A conserved serine, the attachment point for the arm that carries acyl chains, marked the site on this target, acyl carrier protein from Pseudomonadota. All structures and binding effects described here were computed, not measured.

Target sequence: MSAPLGAQEERAWLDAPGVRGMMSRLLVENFDVEPHSLYSQARLDEDLCLDSLELVDFGMMLESQSGIELDVRVLNLAITLGDLADLVEAAQEMHKGGR

Starting 85-residue minibinder: PSIFEILASIFGSREELESVVEYLLGELRAEYKEFREIKKEVKKEIKKGEHSEELKDLLDELDEIQEEFKSIFILLRDLLREARR

The predicted pose of the binder on its target:
């Protein structure tokens, strides 16, 4: 009854609106990430193969497209793609709600 | 009295400085991708065992260069943040 989770999650990430879709496109286009590696539990270091400089660069691209500043120390706490997306979405919500 | 303010004055505007920084980031990204491939090839050659002492010295130098790449990235990121504020 269920579709294969890997194929379903990959499409969900690539087609997602907002942060998750933006992250997916940036990773594939600029960091040579294979689309099949786009799933919430993918490890940034082991599965996406991002080193520390590339994570800084990725964070800078995210800032450029989202308009918010991302603390490198916060980005370094993320272990998985899902963790990073959650942190960026939370930062974006705090930015919008800052009054 | 930041480095950003001095550079913005030299280049004439925040917008002009932002364009220069973005250009430099693009160039640096391309160089870093090539650098990573060189480092991977050096590691492969070390495993083959020929000239391994010279290649290990080269790898140490490449590690130092990698830290310089990171430092320059961080500087350019900070300039870009200021330009966009």
């Amino acid at each position: 009854m269920s579709a294969p989770l890997g194929a379903q999650e990959e499409r969900a990430w690539l087609d997602a609106p907002g942060v998750r879709g933006m992250m997916s496109r940036l990773l594939v286009e600029n960091f040579d990430v294979e689309p099949h590696s786009l799933y919430s539990q993918a490890r940034l270091d082991e599965d996406l193969c991002l080193d520390s400089l590339e994570l800084v660069d990725f964070g800078m691209m995210l800032e450029s497209q989202s308009g918010i500043e991302l603390d490198v120390r916060v980005l370094n706490l993320a272990i998985t793609l899902g963790d990073l997306a959650d942190l960026v979405e939370a930062a974006q919500e705090m930015h919008k709600g800052g009054r | 009295p930041s480095i950003f303010e001095i550079l913005a004055s030299i280049f004439g505007s925040r917008e002009e400085l932002e364009s220069v920084v973005e250009y430099l980031l693009g160039e640096l990204r391309a160089e870093y991708k090539e650098f990573r491939e060189i480092k991977k090839e050096v590691k492969k050659e070390i495993k083959k065992g020929e000239h391994s002492e010279e290649l290990k010295d080269l790898l140490d130098e490449l590690d130092e260069i990698q830290e310089e790449f990171k430092s320059i990235f961080i500087l350019l990121r900070d300039l870009l943040r200021e330009a966009r504020r």

Beside that serine, S52, the target presented a hydrophobic strip of L53, V56 and M60, bordered by acidic D51, E54, D57 and E63. The binder met it with helix 2, including R29, Y32 and R36, and helix 3, including K70, F73, R77 and R81. Each mutant was built on the current lead, initially the starting design.

## Mutant 1: F69V+R77Y

The F69V+R77Y variant was predicted to bind about as well as the current lead, and was not kept. On binder helix 3, V69 rested against target L53, which F69 had only grazed. Y77 retained the contact with target M60, reached V72, and hydrogen-bonded to E63 and the L70 backbone. Other contacts formed too, but binder R36 lost its salt bridge to target D51, and binder R84 its hydrogen bond to target S64, perhaps offsetting the gains.

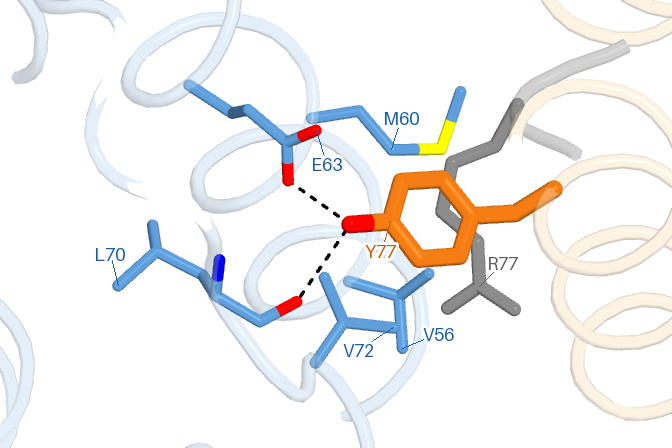
R77Y is shown with the old side chain gray, the new one orange, and target V56, M60, E63, L70 and V72 blue. Only one of the repeated predictions is pictured each time, with dashes for its possible hydrogen bonds; only those that persist from model to model count as bonds in the text.

## Mutant 2: K70M

K70M was a predicted gain for binding and became the current lead. On binder helix 3, lysine had touched only target L53, whereas methionine lay against S52, L53 and V56. A flexible, uncharged side chain probably suited this end of the hydrophobic strip better.

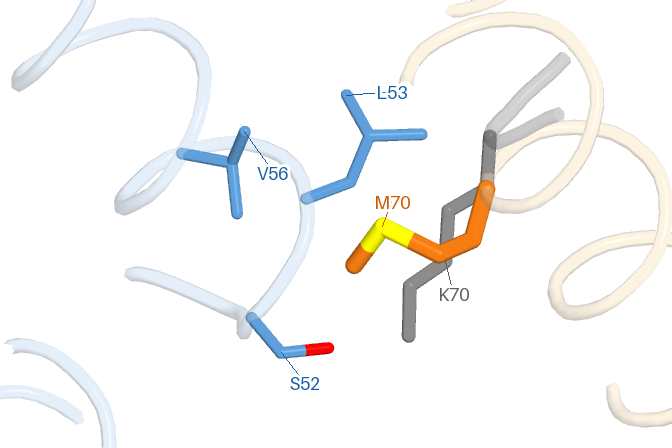
K70M is shown with target S52, L53 and V56.

## Mutant 3: L25F+Y32F

L25F+Y32F rendered the modelled binder far less sticky toward the target. On binder helix 2, L25 had contacted target M60, while Y32 had hydrogen-bonded to target D51 and leaned on L53. The mutant could not be placed reliably, so added bulk at 25 and the missing hydroxyl at 32 were both possible causes.

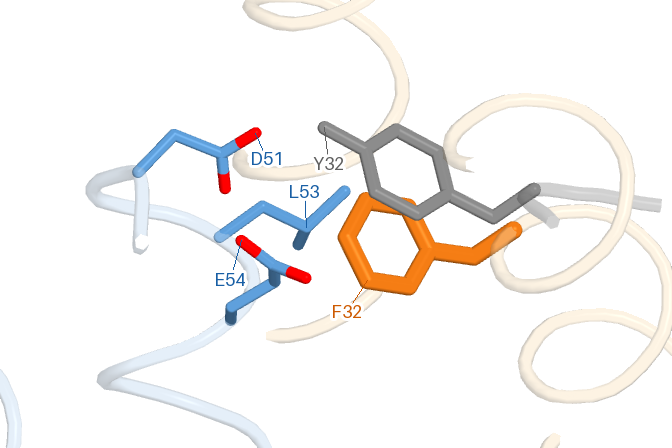
Y32F is shown with target D51, L53 and E54.

## Mutant 4: R36K+F73K

The R36K+F73K variant was expected to bind far less tightly than the current lead, and gave no dependable complex. Binder R36 had formed salt bridges with target D51 and E54, while binder F73 had covered target L53, V56, D57 and M60. R36K preserved the charge, making the burial of lysine at 73 the likelier problem.

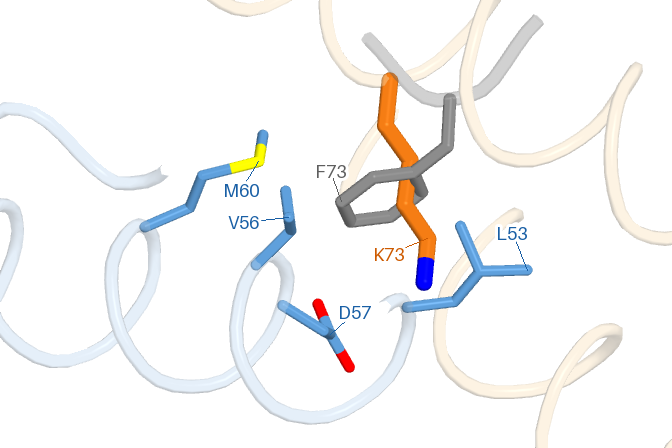
F73K is shown with target L53, V56, D57 and M60.

## Mutant 5: Y32A

Y32A was a large predicted loss for binding, and left the binder's position uncertain. Alanine removed both the hydroxyl that bonded to target D51 and the ring beside target L53. This single change suggested that the binder's tyrosine was an anchor, serving polar and hydrophobic neighbours at once.

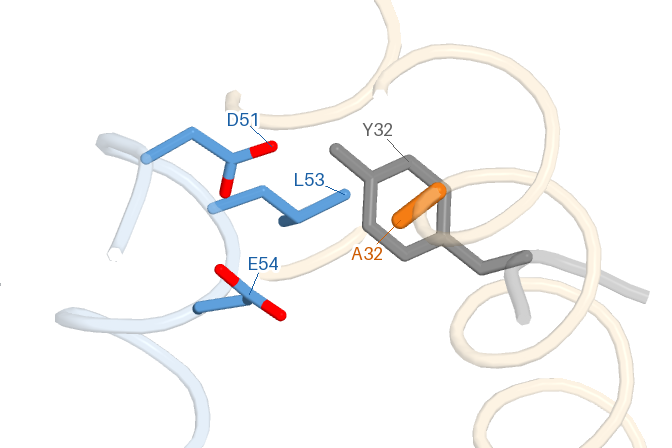
Y32A is shown with target D51, L53 and E54.

## Mutant 6: A8L+R36K

A8L+R36K made the binder stickier in the prediction, and both changes joined K70M in the current lead. Position 8, on binder helix 1, had no lasting target contact before or after. Like arginine, K36 bonded to the target's C49 backbone and paired with D51 and E54, while binder Y32 gained contact with target E54. These contacts hardly explained the gain, and neither change could be credited alone. Tolerance of K36 did point further toward F73K as the trouble in mutant 4.

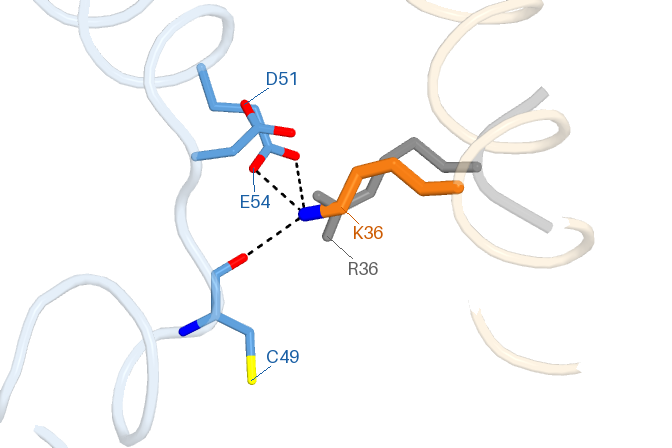
R36K is shown with target C49, D51 and E54.

## Mutant 7: F69M+L80M

The F69M+L80M variant was predicted to bind less tightly than the current lead. On binder helix 3, position 69 still only brushed target L53, while M80 settled against target M60, which L80 had scarcely reached. The contacts did not account for the loss.

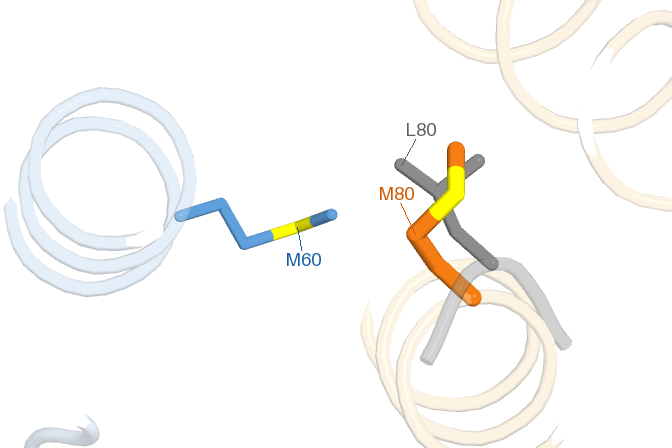
L80M is shown with target M60.

## Mutant 8: R29I+F73Y

R29I+F73Y was a large computed loss for binding, with no trustworthy bound arrangement. R29, on binder helix 2, had formed a salt bridge with target D57 and lain against M61. Isoleucine removed that charge, while tyrosine at binder position 73 added a hydroxyl near the hydrophobic strip. Either could have been costly.

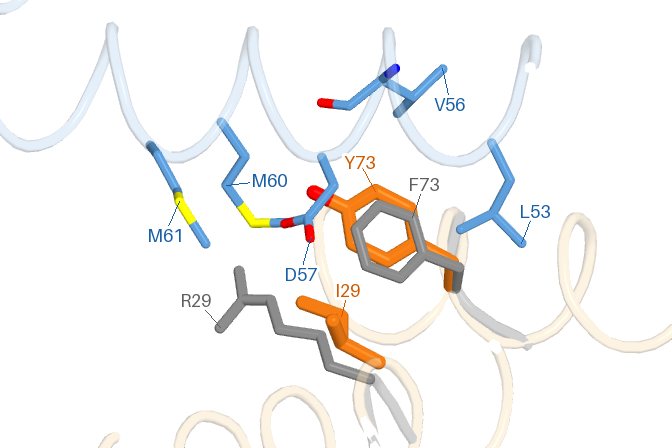
R29I+F73Y is laid onto the earlier design's pose, with target L53, V56, D57, M60 and M61.

## Mutant 9: Y32F+I74L

Y32F+I74L left the modelled binder far less sticky. Binder F32 still touched target L53 but lost D51, including the hydrogen bond, and E54. On binder helix 3, position 74 stayed at the fringe of target V56, while F73 lost its contact with that valine. The missing hydroxyl was a plausible cause, shared with mutant 3, although Y32F was not tested alone.

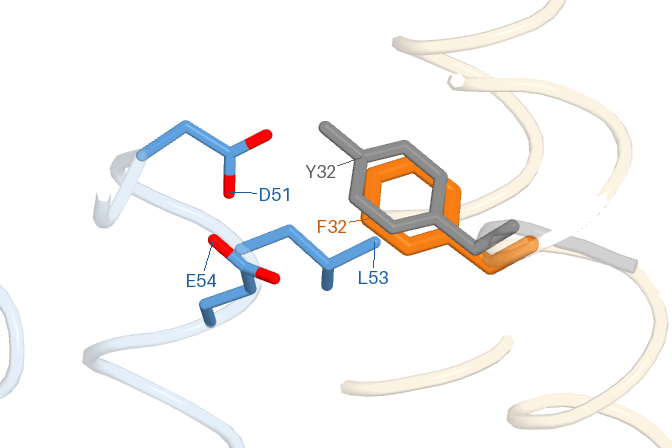
Y32F is shown with target D51, L53 and E54.

## Mutant 10: K33L+K36A

The K33L+K36A variant was expected to bind far less tightly than the current lead, and its placement was unresolved. Binder K33 had paired with target D32, and binder K36 with target D51 and E54. Removing both charges from helix 2 probably spoiled its match to this acidic patch.

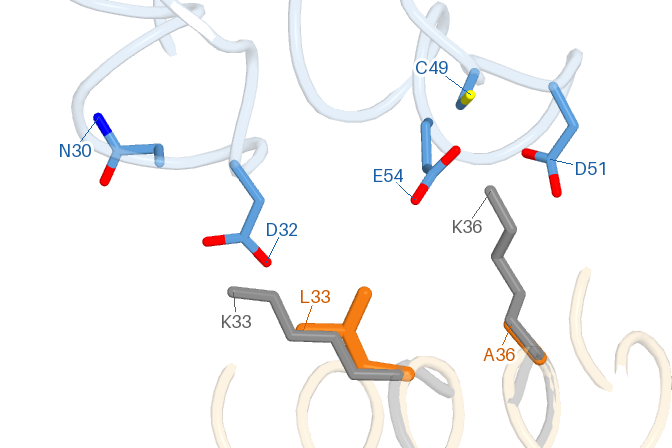
K33L+K36A is shown with target N30, D32, C49, D51 and E54.

## Mutant 11: R29A

R29A was a large predicted loss for binding, and no reliable complex emerged. Alanine offered neither the charge that paired with target D57 nor the long stem that reached target M61. With nothing else changed, the result implicated the binder's arginine itself.

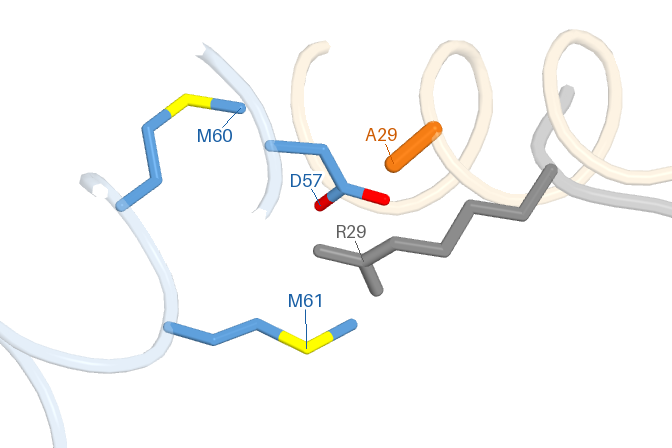
R29A is shown with target D57, M60 and M61.

## Mutant 12: R29H+R81E

R29H+R81E rendered the binder far less sticky in the computation, with no settled position on the target. Histidine, shorter and mostly neutral, was probably a poor partner for target D57. Binder R81 had paired with target E63 and hydrogen-bonded to the target's L70 backbone, so glutamate there may have added repulsion.

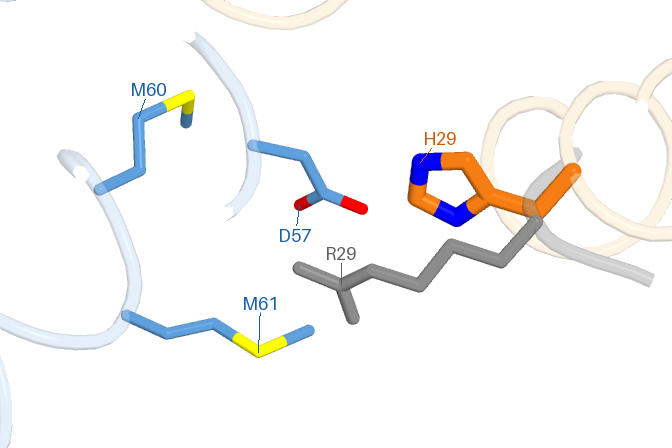
R29H is shown with target D57, M60 and M61.

## Mutant 13: Y32K+K33R

The Y32K+K33R variant was predicted to bind less tightly than the current lead. Binder R33 preserved the salt bridge to target D32. Binder K32 kept target L53 but traded D51 and E54 for a salt bridge to D57. Meanwhile, binder K36 lost target D51, and binder F73 lost target V56 and M60. The new charge pair apparently could not compensate.

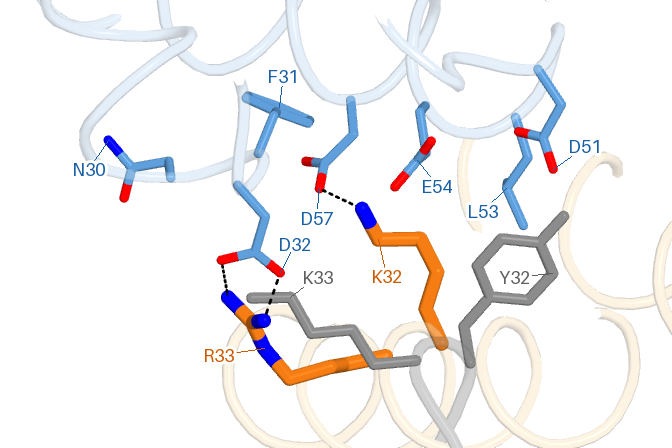
Y32K+K33R is shown with target residues including D32, D51, L53, E54 and D57.

## Mutant 14: M70E

M70E was a computed loss for binding. Binder E70 touched only target L53, giving up S52 and V56. This echoed the original lysine and suggested that either charge suited this spot less well than methionine.

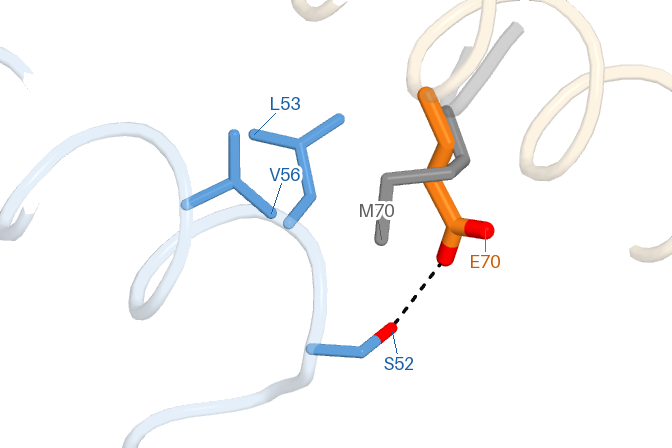
M70E is shown with target S52, L53 and V56.

## Mutant 15: L24E

L24E made the modelled binder far less sticky. Neither residue at this position on binder helix 2 made steady target contact, so the interface offered no explanation. Glutamate may have disturbed packing between the binder's own helices.

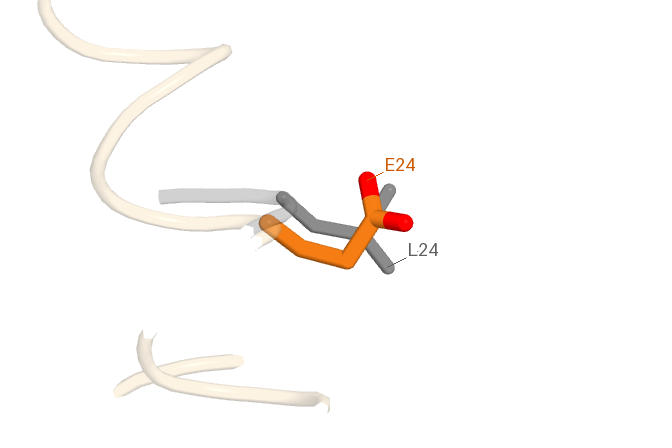
L24E is shown with no target residue near enough to draw.

## Mutant 16: F73L+I74L

The F73L+I74L variant was expected to bind more tightly than the current lead, and replaced it. Like phenylalanine, binder L73 covered target L53, V56, D57 and M60, while binder position 74 still only skimmed target V56. Binder R81 gained contact with target E69, and binder K36 lost its salt bridge to target D51. Leucine may have fitted the strip more comfortably, but the two changes were not separated. Tolerance of I74L here strengthened the case against Y32F in mutant 9.

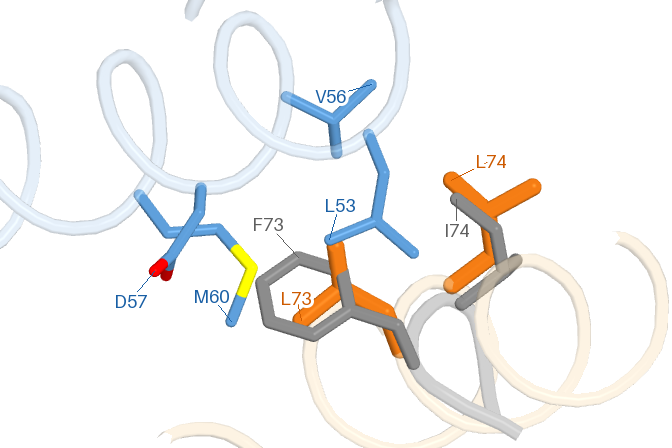
F73L+I74L is shown with target L53, V56, D57 and M60.

## What the predictions favored

The best design carried A8L+R36K+K70M+F73L+I74L and was predicted to bind far better than the start.

Final sequence: PSIFEILLSIFGSREELESVVEYLLGELRAEYKEFKEIKKEVKKEIKKGEHSEELKDLLDELDEIQEEFMSILLLLRDLLREARR

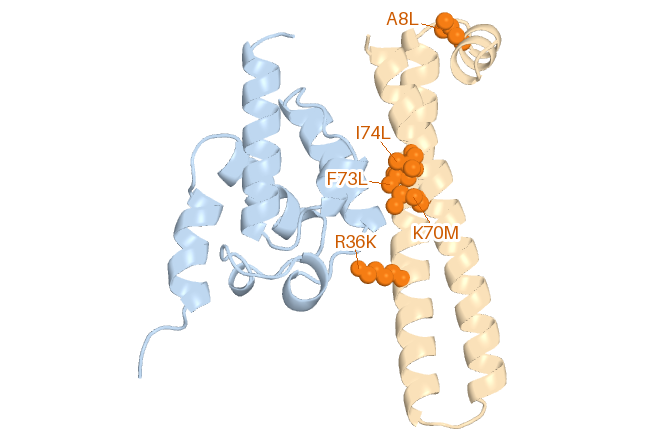
The final complex is shown with the target pale blue, the binder pale orange, and side chains that differ from the start as orange spheres.

The predictions favored positive charges facing the target's acids: arginine at binder position 29 for target D57, and lysine or arginine at 36 for target E54. Binder R81 stayed opposite target E63, though its role was never isolated. At binder position 32, they favored tyrosine, with its hydroxyl on target D51 and its ring against L53. Over the target's L53, V56 and M60, they favored nonpolar binder side chains: methionine at 70 and, together with L74, leucine at 73.

They disfavored replacing binder R29 or Y32, removing the charges at 33 and 36 together, and placing charge at 70 or probably 73. Glutamate at binder position 24 was also a change to avoid, even without steady target contact.